The target is the CRISPR-associated protein Cas1 from Bacteroidota, possibly a single domain of it.

Target sequence: MIKRTLYFGNPAYLKTANEQLVVDLKDEESKSASIEDIGIVILDHPQISITQALISKLLANNVALITCDATHHPVGLFLNLDGHTLQSQKFQAQVEVSIPLKSVPPGS

Starting antibody Fv, with VH and VL each numbered sequentially: VH: EVQLQQSGPELVRPGASMKISCKASGYTFTSYEMNWVKQSHGKNLEWIGLINPSSGRPSYNQKFKGKATLTVDKSSSTAYMELLSLTSEDSAVYYCARIVGIIISPSDSTYWGQGTTLTVSS VL: QAVVTQESALTTSPGETVTLTCRSSTGAVTTSRHANWVQEKPDHLFTGLIGGTSNRFPGVPARFSGSLIGDKAALTITGAQTEDEAIYFCALESFLSWVFGGGTKLTVL

Structure prediction before any mutation:
């Protein structure tokens, strides 16, 4: 039932292994989370890198992937092409409250 | 009203194991992660880990890997933390807490249990 | 590996405005972390105040507010009261984990 929203606001290298989202941060240990437990991933830094393999795995698990511009506004969205319309509507509310100090009003 | 009711204080010997329970009520147990926190002498808080009660999947602070084991029983809305190979350094007050990072609705508030005092004494 | 730093102690007076800060060693709060503020009173009574850096929980007095100041999370008490004397912890969220600060003992004289 719990689907986490992951917010990335710093430089990071994002990849996948063993059904995990793996995060490599400069000068820190790699961290991981089960993709099964993720609902939304938000990329909000120009120096974030993400592999196509991770994008594909996220979408296959119905995870929404959102990109932001330099002013921290959401400007791009990846959804599973076979996804349901109702799921798309629900994620918008979660994104608006997940971005620190620049929450986007409902319906954006 | 949300309540997190923890098991009572424990006095245990070094080398033993012990398990603290945290019974949740007033909300859907599987909708929020359960966190565990250690408060040691000197009043510092250390995050031990959390568990997703839907999947049963824990995430641990590296410091507590091998010391703590987090589990849940969905049917009783109860989270558990087992502490292994106890030493005097494990003497502390332990809390369960529903800590919410992302706030979508008013029900997404943070709640803490009353604490469980553990004394490890020879 | 992140360290979360708070003032160890602050003193204020009733009616004054006081601001507590919370900083991560590994990055600005605004770019990576959601802050959670919790109040500890005797005996081990923990009350959540703020989540998502600025969202005051229901039932928390309006004098408490959360914000960002530069690269730090901040808890501001506008018009401090004597019952606000407590220890205040921040916790910063980082990828399925939380890191607590050392806590700020607030004295209201």
């Amino acid at each position: 039932m719990i689907k986490r929203t992951l917010y990335f606001g710093n430089p990071a290298y994002l990849k996948t292994a063993n059904e995990q989202l793996v995060v490599d941060l400069k000068d820190e240990e790699s961290k991981s989370a089960s993709i099964e437990d993720i609902g939304i991933v938000i990329l909000d830094h120009p120096q974030i890198s993400i592999t196509q393999a991770l994008i594909s795995k996220l979408l296959a698990n119905n995870v929404a992937l959102i990109t932001c511009d330099a002013t921290h506004h959401p400007v791009g969205l990846f959804l599973n092409l076979d996804g349901h319309t109702l799921q798309s509507q629900k994620f918008q509310a979660q994104v608006e409250v997940s971005i620190p100090l620049k929450s986007v009003p409902p319906g954006s | 009203e949300v309540q997190l009711q923890q098991s009572g204080p424990e006095l245990v010997r070094p080398g033993a194991s012990m398990k603290i329970s945290c019974k949740a009520s007033g909300y859907t147990f599987t909708s929020y992660e359960m966190n565990w926190v250690k408060q040691s002498h000197g009043k510092n808080l250390e995050w031990i880990g959390l568990i997703n009660p839907s999947s049963g999947r824990p995430s641990y602070n590296q410091k507590f890997k091998g010391k703590a084991t987090l589990t849940v029983d969905k049917s009783s809305s109860t989270a558990y933390m087992e502490l292994l190979s106890l030493t005097s350094e494990d003497s502390a007050v332990y809390y369960c807490a529903r800590i919410v990072g992302i706030i979508i609705s008013p029900s997404d508030s943070t709640y803490w249990g009353q604490g469980t005092t553990l004394t490890v004494s020879s | 590996q992140a360290v979360v730093t708070q003032e160890s102690a602050l003193t204020t007076s009733p009616g004054e405005t006081v601001t507590l800060t919370c900083r991560s060693s590994t990055g600005a709060v605004t770019t990576s972390r959601h802050a959670n503020w919790v109040q500890e009173k005797p005996d081990h009574l923990f009350t959540g105040l703020i989540g998502g850096t600025s969202n005051r929980f229901p039932g928390v007095p309006a004098r408490f507010s959360g914000s960002l100041i530069g690269d730090k999370a901040a808890l501001t008490i506008t018009g401090a009261q004597t019952e606000d004397e407590a220890i205040y912890f921040c916790a910063l969220e980082s990828f399925l984990s939380w890191v607590f600060g050392g806590g700020t003992k607030l004295t209201v004289l």

All structures and binding changes here come from a computational model, not from experiment.

Round 1. With the starting design as the template, what follows from VH Ile104 to Val together with VL Ser94 to Leu? The isoleucine packs against target Val97, and the serine grazes target Lys31.

Prediction: Binding is essentially unchanged, and the template stays. Valine still meets target Val97 and leucine only brushes target Lys31, so the pair seems to add and remove little.

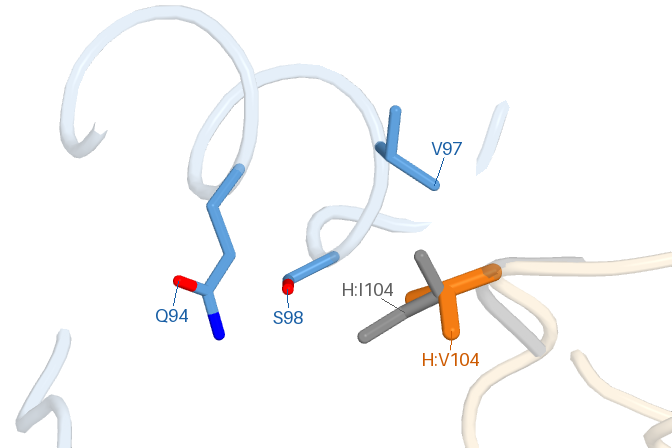
VH Ile104 to Val beside target Gln94, Val97 and Ser98, with the old side chain gray, the new one orange and target residues blue. Throughout, dashed lines are the polar contacts of just the one model drawn; some don't hold up in repeat predictions, and the text doesn't count them.

Round 2. VL Ser54, in CDR-L2, has no stable contact with the target. What is the effect of VL Ser54 to Tyr?

Prediction: There is no appreciable change in predicted binding, so the replacement is dropped. The tyrosine skims target residues Pro100 to Ser103, while VL Arg33 gains packing and a hydrogen bond with target Tyr7. These peripheral additions are apparently too weak to matter.

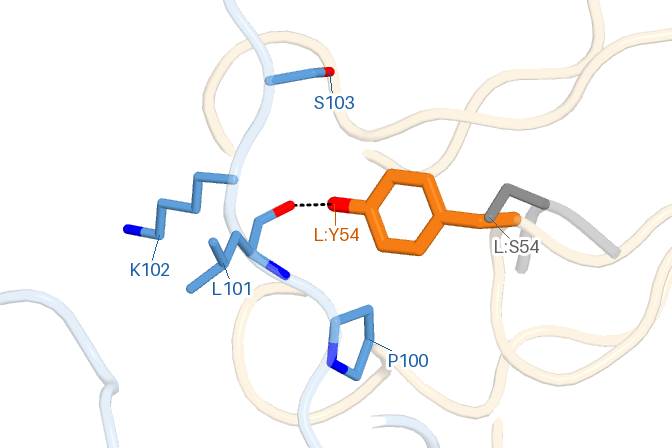
VL Ser54 to Tyr with target Pro100, Leu101, Lys102 and Ser103.

Round 3. VL Phe95, in CDR-L3, lies against target Leu6, Phe8, Leu21, Val23 and the stretch from Lys31 to Ala33. How does VL Phe95 to Arg fare?

Prediction: The variant is predicted to bind worse and is set aside. It cannot be placed reliably on the target, so its contacts are unknown. A charged side chain probably suits this largely hydrophobic patch poorly.

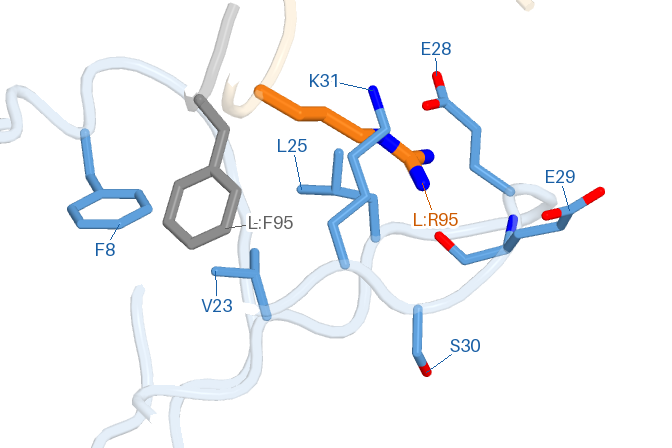
VL Phe95 to Arg, laid onto the earlier design's pose, near target Phe8, Val23, Leu25 and Lys31.

Round 4. What happens with VH Asn52 to Thr, at a CDR-H2 position that packs against target Ile2?

Prediction: The predicted effect is negative, and the template is retained. No dependable pose emerges to explain why. One possibility is that a short side chain branching next to the backbone fits this site badly.

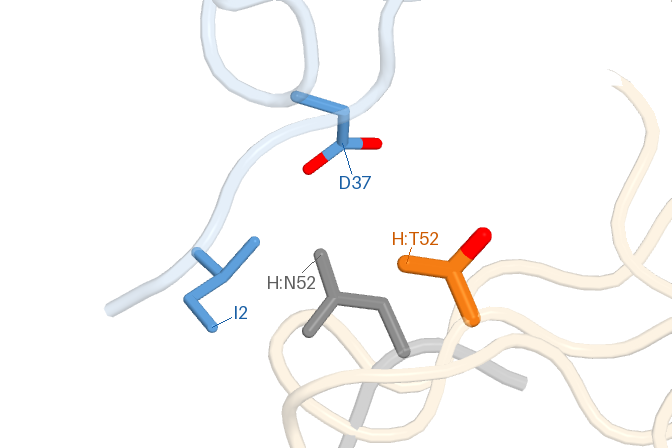
VH Asn52 to Thr with target Ile2 and Asp37.

Round 5. In CDR-H2, VH Arg57 rests on target Ser34 and forms salt bridges with target Glu36 and Asp37, while VH Ser59 makes no lasting contact. What comes of VH Arg57 to His plus VH Ser59 to Asn?

Prediction: Predicted binding is improved, and both replacements enter the template. The histidine hydrogen-bonds to target Ser34 and Asp37 and packs against these and Glu36. The new asparagine lightly touches target Ser32 and Ala33, and VH Asn52 gains packing and a hydrogen bond with target Asp37. Compact polar groups may fit this acidic helix better than a long, flexible arginine, though neither replacement is tested alone.

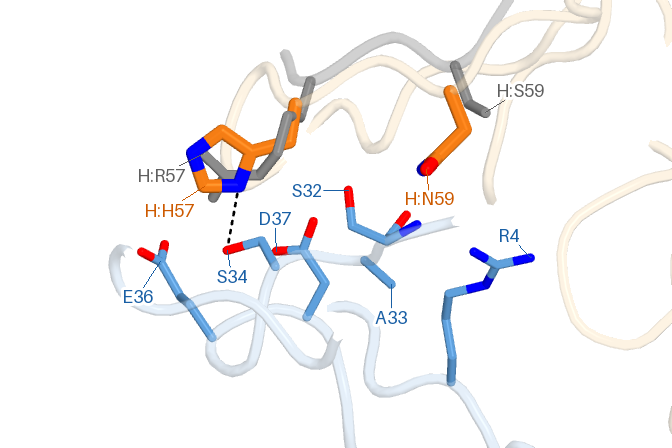
VH Arg57 to His and VH Ser59 to Asn with target Ser32, Ala33, Ser34, Glu36 and Asp37.

Round 6. VH Ser55 now hydrogen-bonds to target Asp37, and VL Phe95 contacts target Phe8, Val23 and Lys31. How does the design respond to VH Ser55 to Pro with VL Phe95 to Trp?

Prediction: Predicted binding is greatly reduced, and neither replacement is kept. The pose is too uncertain to read. Proline has no hydroxyl or backbone NH to offer the aspartate, and tryptophan may be too bulky for the hydrophobic patch; either could be responsible.

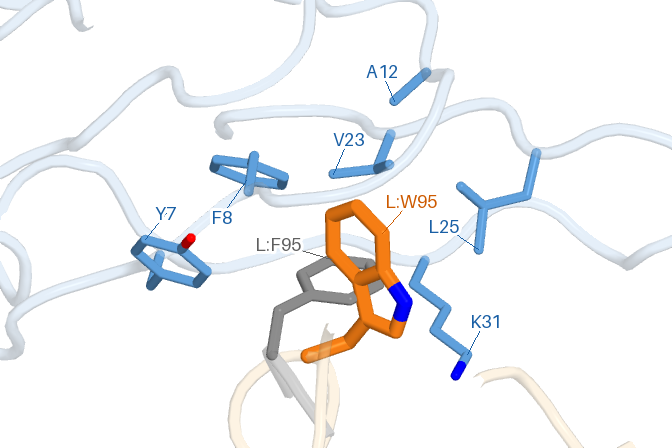
VL Phe95 to Trp, laid onto the earlier design's pose, near target Phe8, Val23, Leu25 and Lys31.

Round 7. What about VH Ser55 to Lys combined with VL Arg33 to Leu? The serine bonds to target Asp37, and the arginine just reaches target Tyr7.

Prediction: This pair is predicted to bind worse, so the template stands. The lysine packs against target Met1 instead of pairing with the nearby acids, and the leucine has no persistent contact. VH His57 also loses its hydrogen bond to target Ser34. The weakened polar network is a plausible cause, though the leucine may contribute.

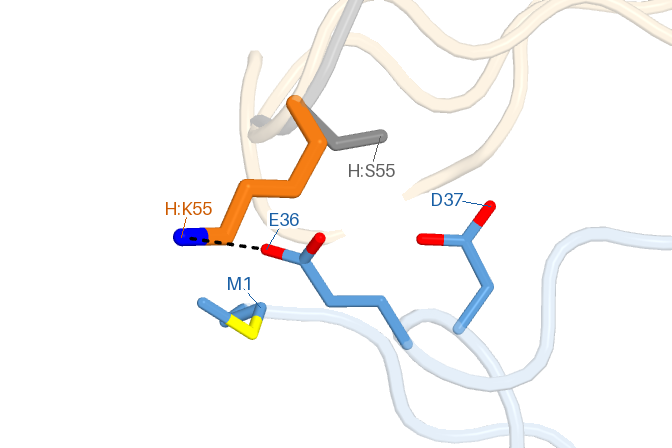
VH Ser55 to Lys with target Met1, Glu36 and Asp37, the old binder laid onto the new pose.

Round 8. VH Asn52 packs against target Ile2 and Asp37 and hydrogen-bonds to the latter, while VH Ser54 touches target Met1. What results from VH Asn52 to Phe and VH Ser54 to Asn?

Prediction: The predicted effect is positive, and this variant becomes the template. The pose shifts, with the phenyl ring against target Arg4, Ala33 and Asp37. VH Asn54 keeps the Met1 contact and hydrogen-bonds to target Asp37. VH His57 lets go of that aspartate and loses its bond to target Ser34, but reaches target Gln20 and bonds to the backbone of target Ser32. VH Ser55 also meets target Glu36. The replacements may complement each other, the ring adding packing while the amide takes over the bond to the aspartate.

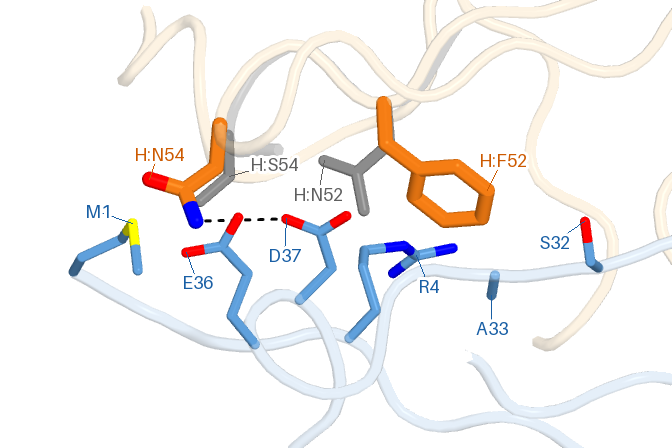
VH Asn52 to Phe and VH Ser54 to Asn with target Met1, Arg4, Ala33 and Asp37, the old binder laid onto the new pose.

Round 9. In this pose, VL Arg33 hydrogen-bonds to target Tyr7, packs against target Tyr7 and His72, and forms a salt bridge with target Asp44. VH Phe52 lies on target Arg4, Ala33 and Asp37. What is the effect of VH Phe52 to Leu with VL Arg33 to Asn?

Prediction: The variant is predicted to bind much worse and is discarded. Leucine retains target Ala33 and Asp37 but misses Arg4, and asparagine holds no stable contact. As the pose moves, VH Glu33 also stops packing against target Arg4. New contacts from VL Thr31 to target Pro100 and Leu101 apparently cannot offset losses on both chains.

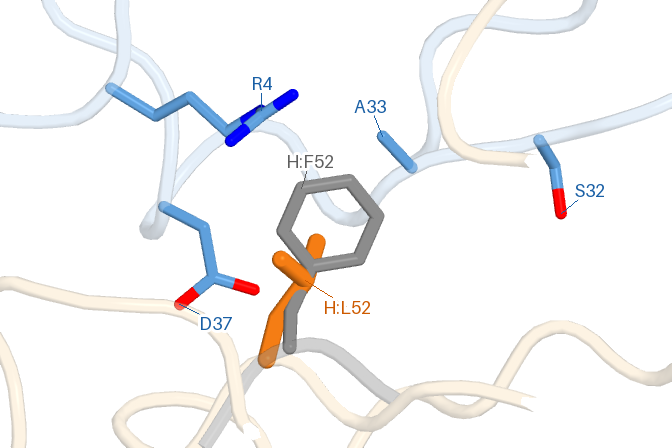
VH Phe52 to Leu with target Arg4, Ser32, Ala33 and Asp37.

Round 10. What does VL Arg33 to Asn do alone, at the position that contacts target Tyr7, Asp44 and His72?

Prediction: Predicted binding is reduced, and the arginine stays. Asparagine, shorter and uncharged, keeps none of those contacts. The pose shifts, and VL His34 leaves target Tyr7. The arginine's reach and charge thus seem useful, and the larger drop in round 9 suggests that VH Leu52 carries a cost of its own.

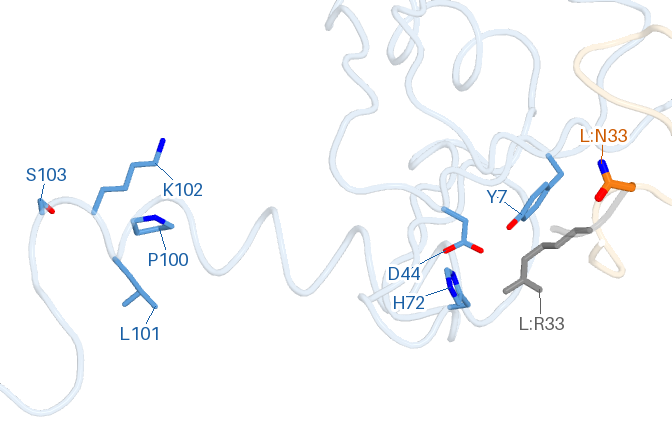
VL Arg33 to Asn with target Tyr7, Asp44 and His72.

Round 11. VH Ile102, in CDR-H3, and VL His34, in CDR-L1, both pack against target Tyr7. How do VH Ile102 to Trp and VL His34 to Ile fare together?

Prediction: The predicted effect is negative, and neither is carried forward. Both new residues still touch target Tyr7, and the tryptophan also reaches target Thr5 and Ile42. VL Ser32 gains a bond to the backbone of target Gly9, while VH Lys65 loses contact with target Glu29. These mostly added contacts do not explain the decline.

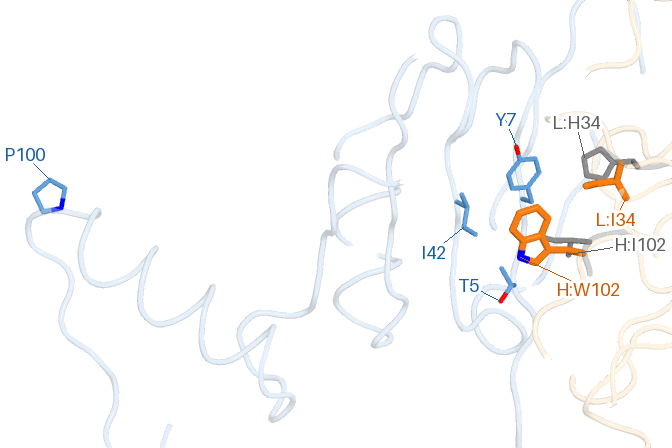
VH Ile102 to Trp and VL His34 to Ile with target Thr5, Tyr7, Ile42 and Pro100.

Round 12. VL Phe95 now sits against target Phe8, Asn10, Ala12, Val23 and Leu25. What follows from VL Phe95 to Ile?

Prediction: The design is predicted to bind better, and isoleucine joins the template. In a shifted pose it packs against just the hydrophobic core of the patch, target Phe8, Val23 and Leu25, while VH Lys65 stops packing against target Glu29. A smaller nonpolar side chain probably seats more snugly here, which is consistent with the arginine and tryptophan variants.

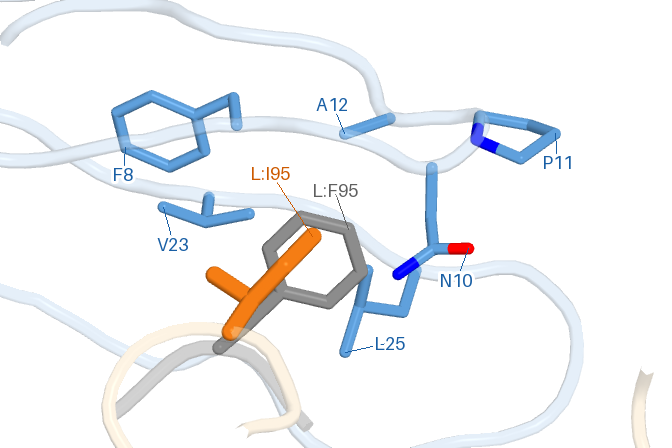
VL Phe95 to Ile with target Phe8, Asn10, Ala12, Val23 and Leu25.

Round 13. What comes of VH Thr30 to Ile plus VH Phe52 to Tyr? The threonine touches target Met1, and the phenylalanine touches target Arg4, Ala33 and Asp37.

Prediction: Predicted binding is about the same, leaving the template as it is. The isoleucine still meets target Met1, and the tyrosine keeps target Arg4 and Asp37 but not Ala33. The pose shifts, and the VL Ile95 backbone bonds to target Lys31. Keeping an aromatic ring against Arg4 may be what makes the pair tolerable.

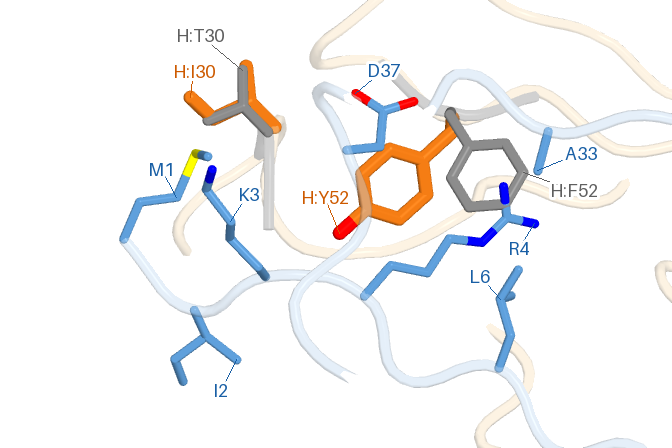
VH Phe52 to Tyr and VH Thr30 to Ile with target Met1, Arg4, Ala33 and Asp37.

Round 14. VH Asn59 packs against target Lys31 and hydrogen-bonds to the backbone of target Ser32, while VH Phe52 covers target Arg4, Ala33 and Asp37. What happens with VH Phe52 to Arg and VH Asn59 to Ser?

Prediction: The predicted effect is strongly negative, and the pair is dropped. No trustworthy pose is found. The new arginine could be repelled by target Arg4, and serine may be too short to reach the target strand, but their shares cannot be separated.

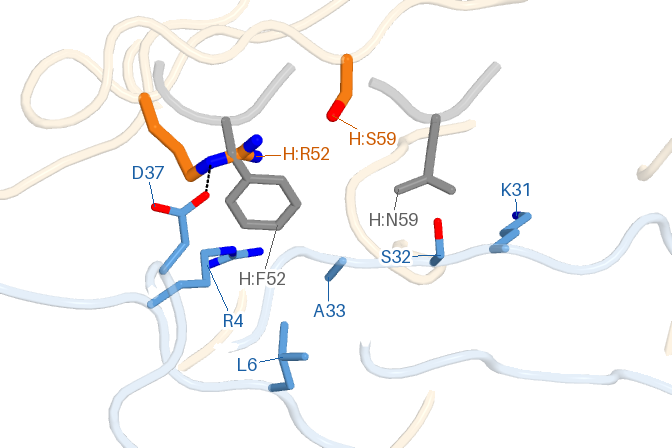
VH Phe52 to Arg and VH Asn59 to Ser with target Arg4, Lys31, Ser32 and Asp37.

Round 15. How does VH Phe52 to Leu fare alongside VH Val100 to Asn? The ring lies on target Arg4, Ala33 and Asp37, and the valine grazes target Arg4.

Prediction: Predicted binding is sharply reduced, so the template is kept. Leucine again holds target Ala33 and Asp37 without Arg4, and the new asparagine makes no consistent contact. VH Asn54 loses target Met1, and VH His57 loses target Ser34. Leucine seems a poor substitute for a flat ring, although the asparagine may add to the loss.

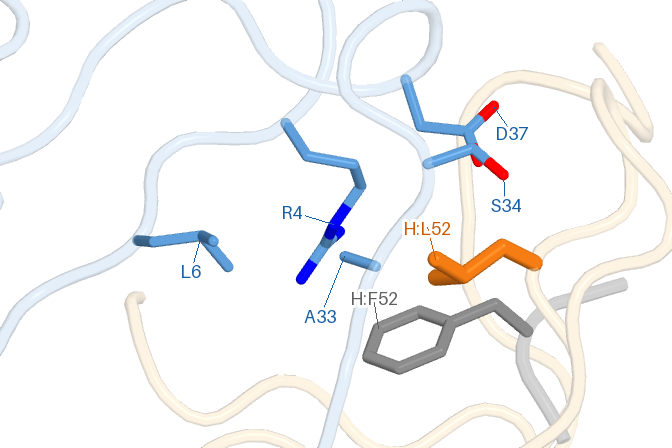
VH Phe52 to Leu with target Arg4, Ala33, Ser34 and Asp37.

Round 16. VH Ser31 packs against target Ile2 and hydrogen-bonds to its backbone, and its own backbone bonds to target Arg4. VL Ser32 brushes target Tyr7. What results from VH Ser31 to Gly with VL Ser32 to Thr?

Prediction: Predicted binding is effectively unchanged, and the template stays. Glycine only skims target Ile2 and Arg4, threonine has no stable contact, and VH Thr30 leaves target Met1. These edge contacts may contribute less than their appearance suggests.

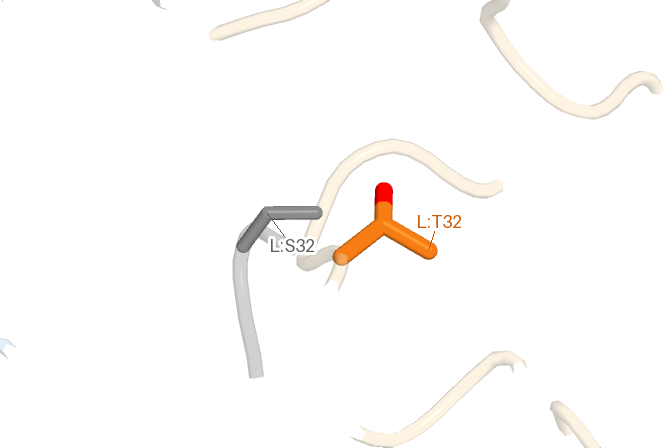
VL Ser32 to Thr, with the old binder laid onto the new pose and no target residue close enough to be drawn.

The best design overall is the template from round 12, carrying VH Phe52, Asn54, His57 and Asn59 and VL Ile95. It is predicted to bind far better than the starting design, with moderate confidence in the modelled interface.

Its sequence: VH: EVQLQQSGPELVRPGASMKISCKASGYTFTSYEMNWVKQSHGKNLEWIGLIFPNSGHPNYNQKFKGKATLTVDKSSSTAYMELLSLTSEDSAVYYCARIVGIIISPSDSTYWGQGTTLTVSS VL: QAVVTQESALTTSPGETVTLTCRSSTGAVTTSRHANWVQEKPDHLFTGLIGGTSNRFPGVPARFSGSLIGDKAALTITGAQTEDEAIYFCALESILSWVFGGGTKLTVL

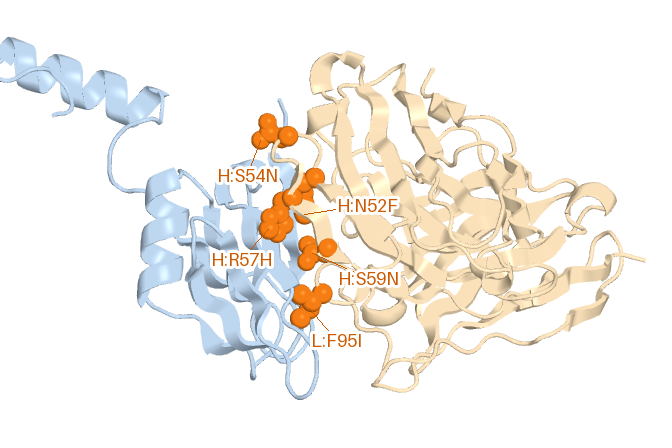
The whole final complex, with the target pale blue, the binder pale orange and side chains that differ from the start as orange spheres.

Against this target, the predictions favor an interface carried by CDR-H2 and CDR-L3. At VH 52 they favor an aromatic ring, phenylalanine or possibly tyrosine, against target Arg4, which also forms a salt bridge with VH Glu33. They favor compact hydrogen-bonding residues around that ring: VH Asn54 and Ser55 for target Glu36 and Asp37, and VH His57 and Asn59 along the target strand from Lys31 to Ser34. Most of this evidence comes from paired replacements. At VL 95 they favor a medium-sized hydrophobic side chain for target Phe8, Val23 and Leu25. Arginine is worth keeping at VL 33, although its contacts vary with the pose.

The predictions argue against arginine at VL 95, threonine at VH 52 and asparagine at VL 33, each tested alone. Less directly, they discourage leucine or arginine at VH 52, proline or lysine at VH 55, and tryptophan at VL 95 or VH 102. Adding contacts at the rim or complementary charge does not by itself improve predicted binding; a close fit at the central sites appears to count for more.